# An antibody Fv against a Nif11 domain-containing protein

A glutamate sits in a loop just beyond a helix, holding out its carboxylate to the hydrogen-bond donors of an antibody. It is the most distinctive residue of our site, on a Nif11 domain-containing protein from Dysgonomonas. Every structure and outcome here comes from prediction, with nothing measured at the bench.

Target sequence: MALSNAFAFIKYIQLSNDFRKSCYNCKSKTDLITILACYEIAFTEEEFREAISASLFKCQTENEALKIKQIEWLYNLYPEK

Starting Fv: VH: QVQLQHSGGGLEQPGGSLRISCAASGFPFEDGMGSWVRQAPGKGLQWVSTISMRRGTTHYADSVRGRFTVSRDTSKNMVYLQMNSLRVEDTALYYCVKYTITNFFWGQGTLVTVSS VL: DIQMTQSPATLSVSPGETVTLSCRASQSIPFLLAWYRHKAGQAPMILVSGASDRASGAPARFSGSGYGTEFTLTITSLQSEDFAVYYCLQYRGKPLTFGQGTKVEVK

Predicted structure:
Amino acid sequence: MALSNAFAFIKYIQLSNDFRKSCYNCKSKTDLITILACYEIAFTEEEFREAISASLFKCQTENEALKIKQIEWLYNLYPEK
Amino acid sequence: QVQLQHSGGGLEQPGGSLRISCAASGFPFEDGMGSWVRQAPGKGLQWVSTISMRRGTTHYADSVRGRFTVSRDTSKNMVYLQMNSLRVEDTALYYCVKYTITNFFWGQGTLVTVSS
Amino acid sequence: DIQMTQSPATLSVSPGETVTLSCRASQSIPFLLAWYRHKAGQAPMILVSGASDRASGAPARFSGSGYGTEFTLTITSLQSEDFAVYYCLQYRGKPLTFGQGTKVEVK
């Protein structure tokens, strides 16, 4: 399930310092998606937007929402190539 | 903190079957791979098989395809290798390997001997 | 298959020296590279994963770097137990593939 992969990515970024650091060390979105595809957690841009939106809807505090928005913002900073 | 405990192994005849297994403790299970890598006497390491813990997708070396089956039990954090139609050239020390994007762990290995 | 090439094949060095080992991948593997050493009769000992993340239990004198296709392992202040064969492997693809090794031996 490709949407479920985007949820998994958001979850692992929050739960694992090692996973977060490794993903943010990727030099491009292409590298990130390639790595995630090798581990069966790759997603499309639309699936990521949907997962971010759903995650924001489920937030119960402003701090939770800020963490999700930070993930979205950092993902969008990656160069395409 | 991460420990990979091997079990199974031993001596078998050509054409016989063995099952080996690997239990992980302390390992985040859902986002990684379980692999089997073997070392025959006097040889380097050879990849045998990989299973995705997330989806159960399997991959095999050509030399074992159709004879070996890798499987997993996510609730018990186990990886298995069922080895059928064993051949003398399958004699090796079999290592369980578990890895994620950032972490890579080796087990201590279990010996499989196939001889008449 | 992704081919892994190590250099040099052999290093002859004295205890206390610093050495750098190299590993090249035939195609990009971003950071999906591990370094291990393998002594006869023992299980492989993981030293570095993710190209640069020192493994738990690996001595602080081991460090890795690299991204894409070119990777290095540096061992500072060599100890007597460090005279061994060192290997890289890639875990981007299946099969997992291994370098042919670099032997670090006493001068």

Numbering runs sequentially along each chain and follows no antibody scheme. Binder residues are always marked heavy or light, and unmarked residues belong to the target.

The glutamate is Glu40, and CDR-H2 surrounds it with heavy Ser52, Arg54, Arg55 and Thr57. CDR-H1 meets Tyr12 and Tyr39, while CDR-H3 lies across Phe19, Ser22, Ile35 and Tyr39. CDR-L1 also covers Ile35, and light Tyr67, a framework residue, reaches Cys26, Lys27 and Asp31. Each candidate is built from, and compared with, the best design so far, which we call the working design.

## Candidate 1: heavy E30L

Heavy E30L leaves computed binding about level. The CDR-H1 glutamate only grazes Tyr12, whereas leucine rests against both Tyr12 and Phe19, and light Phe31 picks up Asn25. Leucine is a reasonable partner for aromatic rings, but the added contact brings no advantage, so the starting Fv remains the working design.

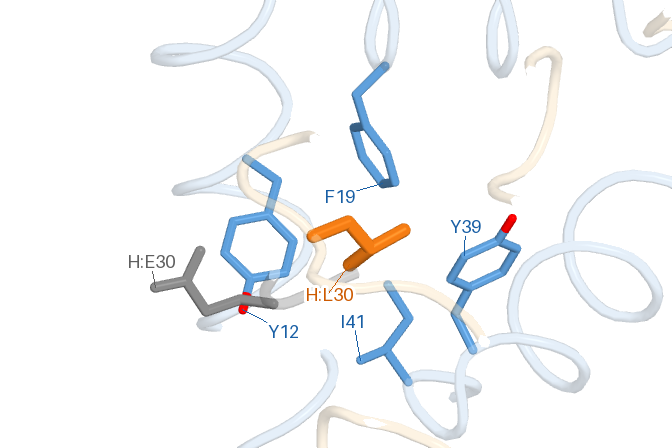
Heavy E30L near Tyr12, Phe19, Tyr39 and Ile41, with the old binder laid onto the new pose, the old side chain gray, the new one orange and target residues blue. Throughout, dashed lines are the polar contacts of just the one model drawn; the text counts only contacts that most of the models share.

## Candidate 2: heavy I101L and T102I

Together, heavy I101L and T102I are predicted to make little difference. In CDR-H3, heavy Leu101 keeps the isoleucine's contacts with Phe19, Ile35 and Tyr39 and adds Ser22. Heavy Ile102 extends from Ser22 to Asp18. Elsewhere, heavy Asn103 hydrogen-bonds to Asp18, light Asp53 forms a salt bridge with Lys21, and light Phe31 meets Asn25. More contacts need not mean a better design, and the pair is set aside.

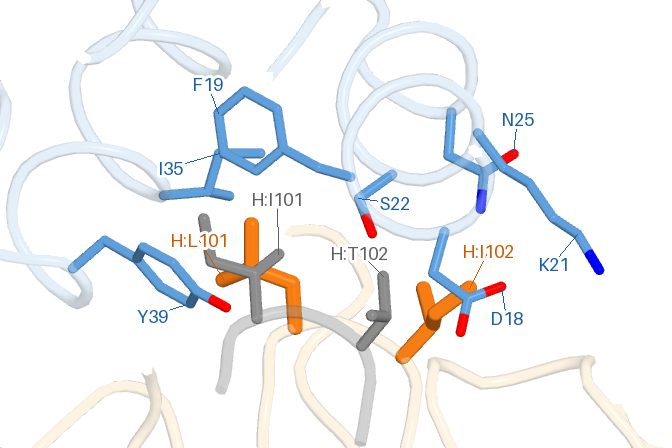
Heavy I101L and T102I among Asp18, Phe19, Lys21, Ser22, Asn25, Ile35 and Tyr39.

## Candidate 3: heavy D31L

Heavy D31L is predicted to improve binding. The CDR-H1 aspartate touches only Tyr12, while leucine nestles among Tyr12, Phe19 and Ile41. The likely explanation is that a hydrocarbon side chain suits this nonpolar patch better than a carboxylate, which is costly to strip of water. Light Phe31 also gains Asn25, but it does so in both earlier candidates without benefit. This becomes the working design.

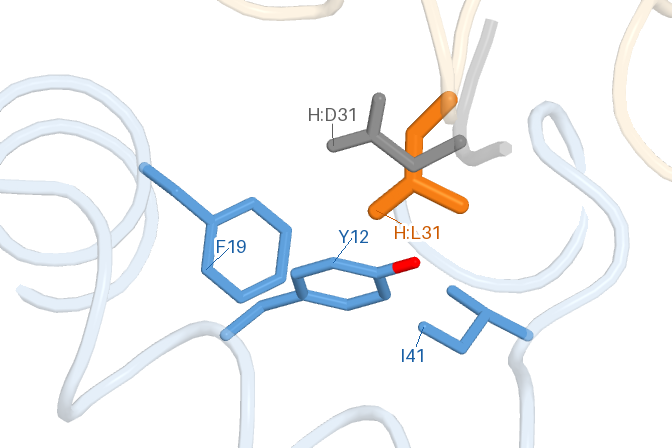
Heavy D31L beside Tyr12, Phe19 and Ile41.

## Candidate 4: heavy L31I and Y99G

With heavy L31I and Y99G, computed binding goes down sharply. Heavy Ile31 holds Tyr12 and Phe19 but loses Ile41, and glycine at heavy 99 gives up the tyrosine's contact with Tyr39. New hydrogen bonds from heavy Thr100 and Thr102 to Asp18 do not compensate. Trading a large ring for flexible glycine may unsettle CDR-H3, and isoleucine may fit the patch less well, but we cannot divide the blame. Neither replacement is kept.

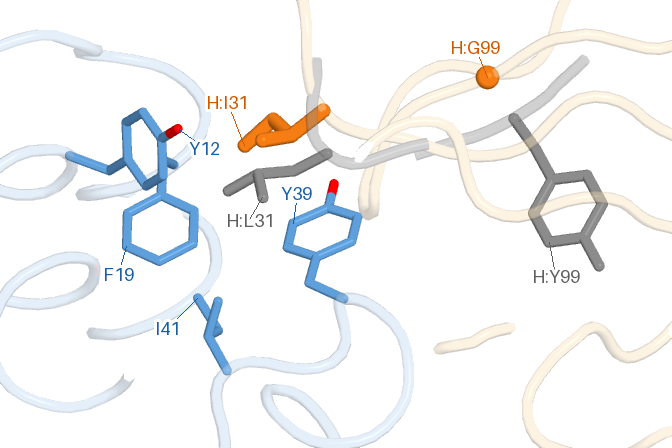
Heavy L31I and Y99G with Tyr12, Phe19, Tyr39 and Ile41.

## Candidate 5: heavy R55M and T57K

The combination of heavy R55M and T57K scores below the working design. Methionine loses the arginine's hydrogen bond to Asn5, and lysine loses the threonine's hydrogen bond to Glu40. Both still lie against Glu40, though heavy Arg54 no longer does. A short, well-placed hydroxyl may serve this carboxylate better than a long, mobile cation, although the replacements are not tested separately. Both are dropped.

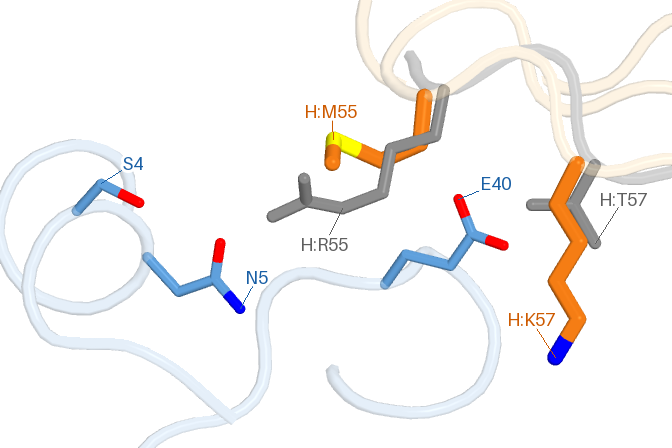
Heavy R55M and T57K near Ser4, Asn5 and Glu40.

## Candidate 6: heavy F104V and light P30V

Heavy F104V with light P30V is computed to be favorable. Heavy 104, in CDR-H3, has no consistent target contact as either residue. Light Val30, in CDR-L1, leans on Asp31 and Ile35 just as proline does. The contacts therefore do not explain the gain, which might come from a subtle change in the shape of either loop. Both replacements join heavy D31L in the working design.

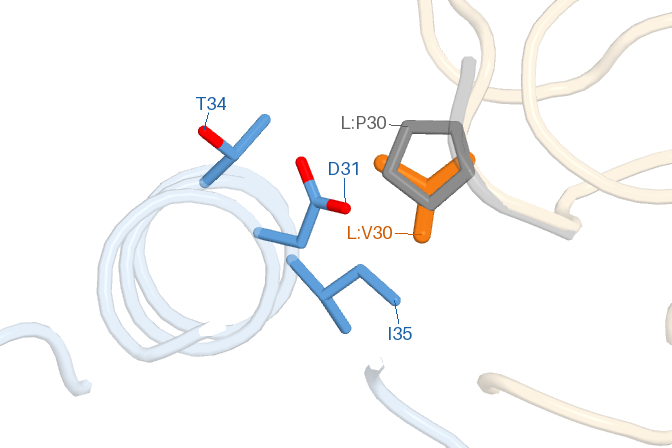
Light P30V next to Asp31, Thr34 and Ile35.

## Candidate 7: heavy T102S and light P95A

Heavy T102S plus light P95A scores about even with the working design. By now heavy Thr102 hydrogen-bonds to Ser22. Serine keeps that bond and also reaches Asp18, bonding to its backbone. Light 95, in CDR-L3, has no lasting target contact before or after, though light Arg92 gains Cys38. The pair is not carried forward.

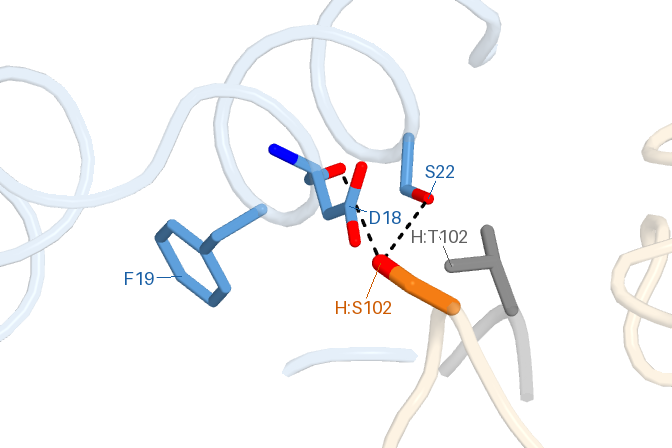
Heavy T102S with Asp18, Phe19 and Ser22.

## Candidate 8: heavy T102S

On its own, heavy T102S is computed to be neutral. Serine again bonds to Ser22 and the Asp18 backbone, while heavy Ile101 loses touch with Ser22. A new hydrogen bond often just replaces one to water, which may be why this one earns nothing. Threonine stays.

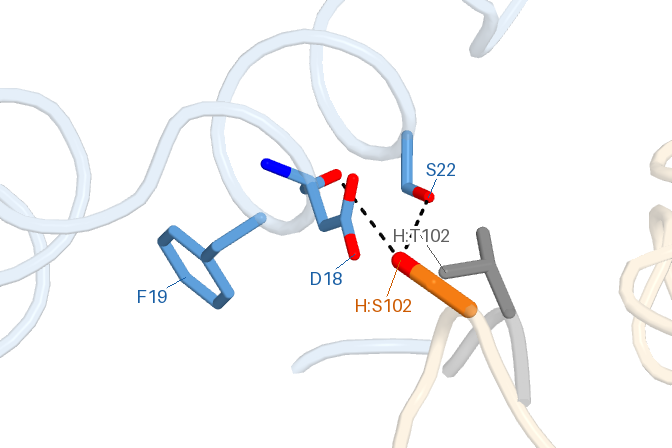
Heavy T102S beside Asp18, Phe19 and Ser22.

## Candidate 9: heavy R54K

Computed binding holds steady with heavy R54K. The arginine hydrogen-bonds to Asn5 and the Glu40 backbone and lies along Glu40 and Ile41. Lysine retains the charge but only the Ile41 contact. The arginine's bonds seem to contribute less than their appearance suggests, but lysine offers no gain and is not adopted.

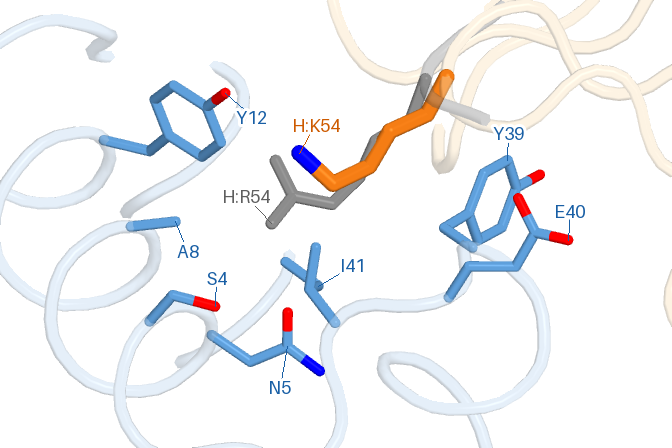
Heavy R54K among Ser4, Asn5, Ala8, Tyr12, Tyr39, Glu40 and Ile41.

## Candidate 10: heavy T102D

Heavy T102D is predicted neither to boost nor to diminish binding. Aspartate gives up the threonine's bond to Ser22 and places a negative charge close to Asp18. We might expect repulsion, but water may screen the charges here. The working design is unchanged.

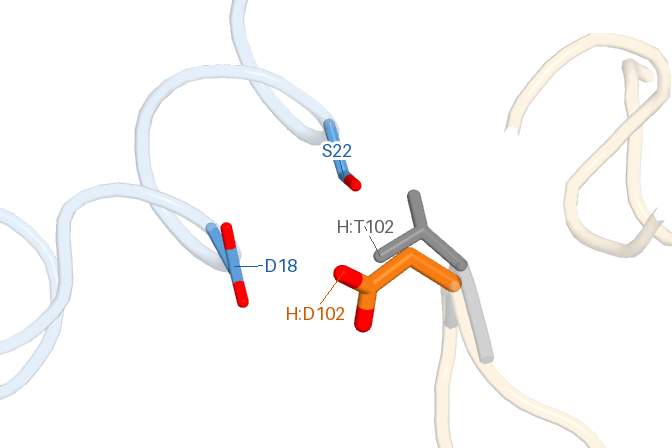
Heavy T102D near Asp18 and Ser22.

## Candidate 11: heavy G32R

Heavy G32R scores roughly the same as the working design. The CDR-H1 glycine just brushes Tyr39, and arginine finds no stable partner on the target. Heavy Arg55 also loses its backbone hydrogen bond to Glu40. The large side chain is apparently accommodated without being used, and glycine stays.

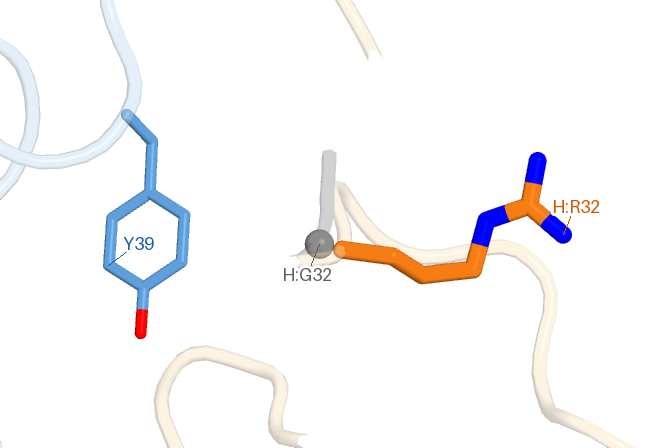
Heavy G32R near Tyr39.

## Candidate 12: heavy M33K and T102S

Pairing heavy M33K with T102S barely moves computed binding. Like methionine, lysine lays its long chain against Tyr39, and its amine adds a hydrogen bond to the Cys38 backbone. Heavy Ser102 again bonds to Asp18 and Ser22, while heavy Arg55 loses its bond to Asn5. Tyr39 seems to accept either chain, and neither replacement is retained.

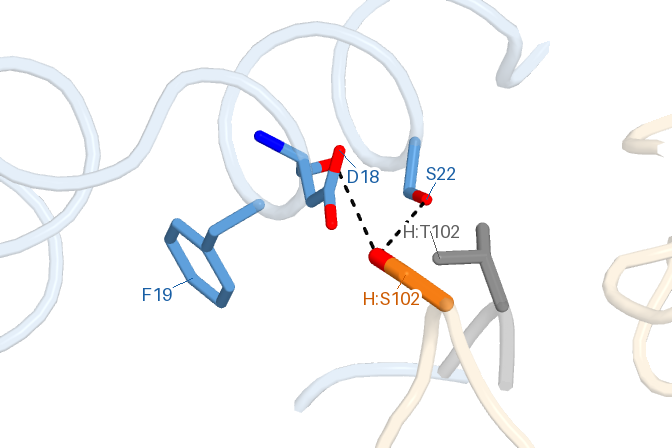
Heavy T102S, one replacement of the pair, with Asp18, Phe19 and Ser22.

## Candidate 13: heavy T102I and light L32I

Heavy T102I with light L32I has no clear effect on predicted binding. Heavy Ile102 exchanges the hydrogen bond to Ser22 for close contact with Asp18, Lys21 and Ser22, and heavy Asn103 bonds to Asp18. Light Ile32 meets Ile35 as leucine does, while light Arg92 leaves Thr34. Heavy 102 evidently can do without a hydroxyl. We keep the working design.

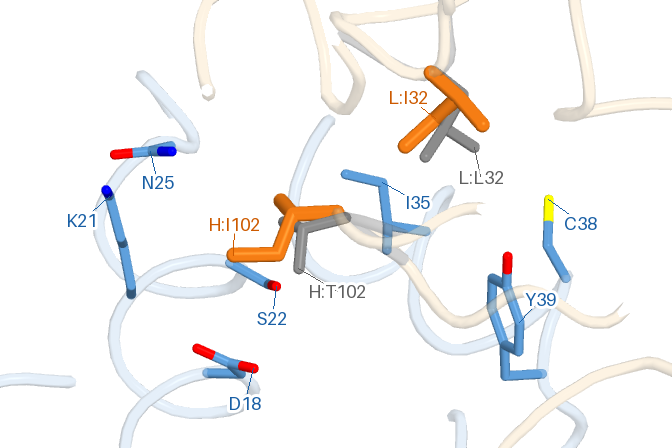
Heavy T102I and light L32I among Asp18, Lys21, Ser22, Asn25, Ile35, Cys38 and Tyr39.

## Candidate 14: heavy E30D and T102S

The candidate carrying heavy E30D and T102S scores level with the working design. Heavy Glu30 now rests against Tyr12, and the shorter aspartate hydrogen-bonds to it instead. Heavy Ser102 repeats its bonds to Asp18 and Ser22. Polar and nonpolar contact with Tyr12 appear equally acceptable from heavy 30, and the pair is left behind.

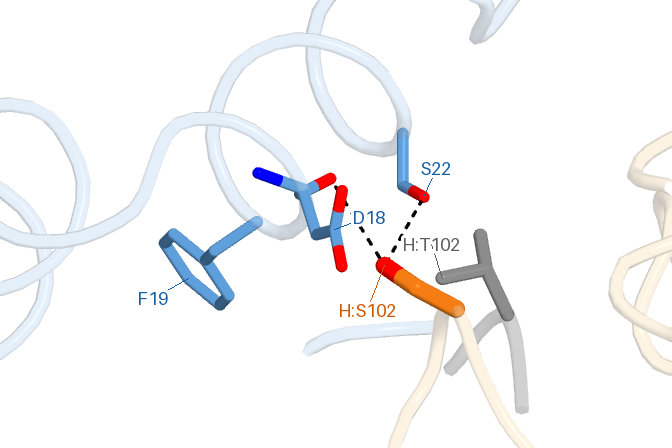
Heavy T102S, one of the two replacements, near Asp18, Phe19 and Ser22.

## Candidate 15: heavy R54L

Heavy R54L leaves predicted binding essentially where it is. Leucine cannot make the arginine's bonds to Asn5 and Glu40, and it only skims Tyr39, Glu40 and Ile41. Heavy Arg55 trades a bond made by its own backbone for one to the Glu40 backbone, and light Leu32 loses Ile35. Even the charge at heavy 54 seems dispensable, perhaps because its neighbors still hold Glu40. Arginine is kept.

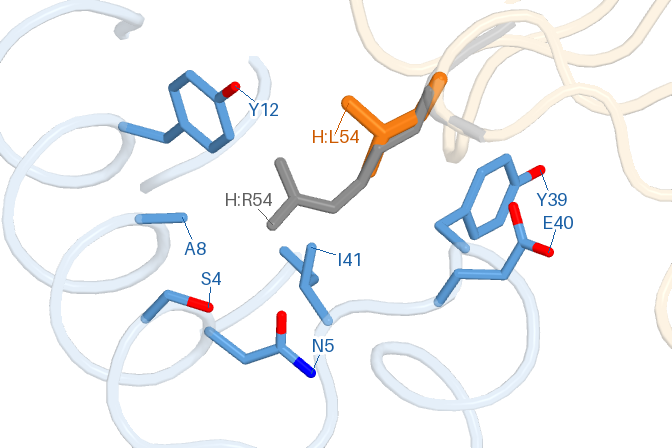
Heavy R54L with Ser4, Asn5, Ala8, Tyr12, Tyr39, Glu40 and Ile41.

## Candidate 16: heavy G32S and R55G

Heavy G32S and R55G together are computed to be neutral. Serine, like glycine, only grazes Tyr39. Heavy Gly55 loses the side-chain contacts with Asn5 and Glu40 but keeps its backbone hydrogen bond to Glu40. That this arginine can go points toward heavy T57K as the costlier part of candidate 5, though methionine and glycine need not behave alike. Neither replacement is adopted.

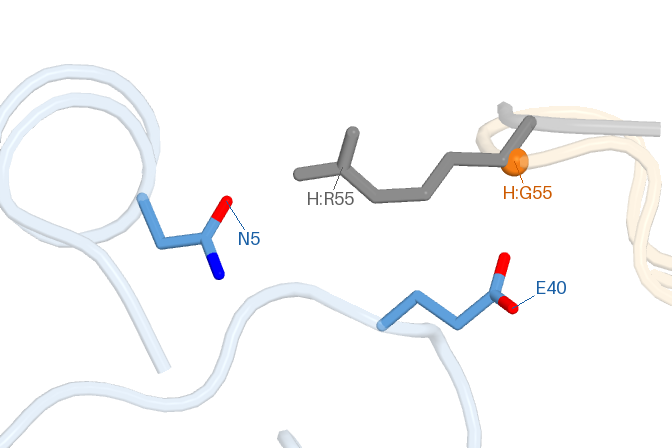
Heavy R55G beside Asn5 and Glu40.

## The final design

The best design overall is candidate 6, with heavy D31L, heavy F104V and light P30V. It scores far above the starting Fv, and its interface is predicted with confidence.

Final Fv: VH: QVQLQHSGGGLEQPGGSLRISCAASGFPFELGMGSWVRQAPGKGLQWVSTISMRRGTTHYADSVRGRFTVSRDTSKNMVYLQMNSLRVEDTALYYCVKYTITNVFWGQGTLVTVSS VL: DIQMTQSPATLSVSPGETVTLSCRASQSIVFLLAWYRHKAGQAPMILVSGASDRASGAPARFSGSGYGTEFTLTITSLQSEDFAVYYCLQYRGKPLTFGQGTKVEVK

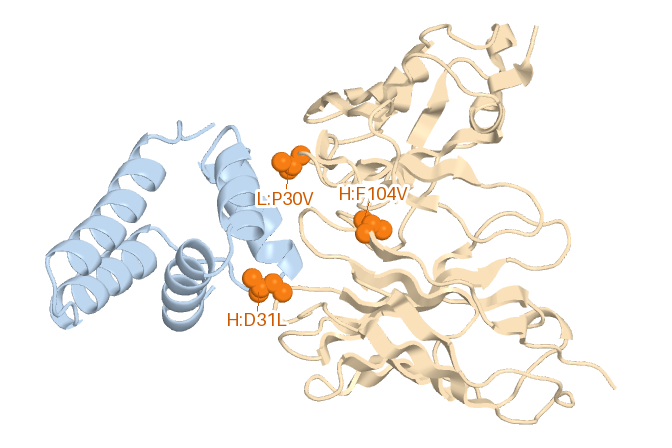
The whole final complex, with the target pale blue, the binder pale orange and the side chains that differ from the start as orange spheres.

## What this target wants from a binder

The predictions favor nonpolar cover for the target's hydrophobic surface. The clearest case is leucine at heavy 31, against Tyr12, Phe19 and Ile41. An aliphatic residue at heavy 101 spans Phe19, Ile35 and Tyr39, and a long side chain at heavy 33 flanks Tyr39. Light Val30, Phe31 and Leu32 gather around Ile35. The valines at light 30 and heavy 104 are supported only as a pair.

Around Glu40, the modelled interface uses the hydroxyls of heavy Ser52 and Thr57, while either neighboring arginine can be replaced with little predicted cost. Light Tyr67 bonds to Lys27 and Asp31, but neither it nor heavy Ser52 is ever varied. Heavy 30, 32 and 102 tolerate quite different side chains, and extra contacts toward Asp18 bring no computed reward.

The predictions argue against aspartate at heavy 31, against heavy L31I with Y99G, and against heavy R55M with T57K. Keeping heavy Tyr99 and Thr57 is the cautious reading, even though that tyrosine is not among the final design's steady contacts.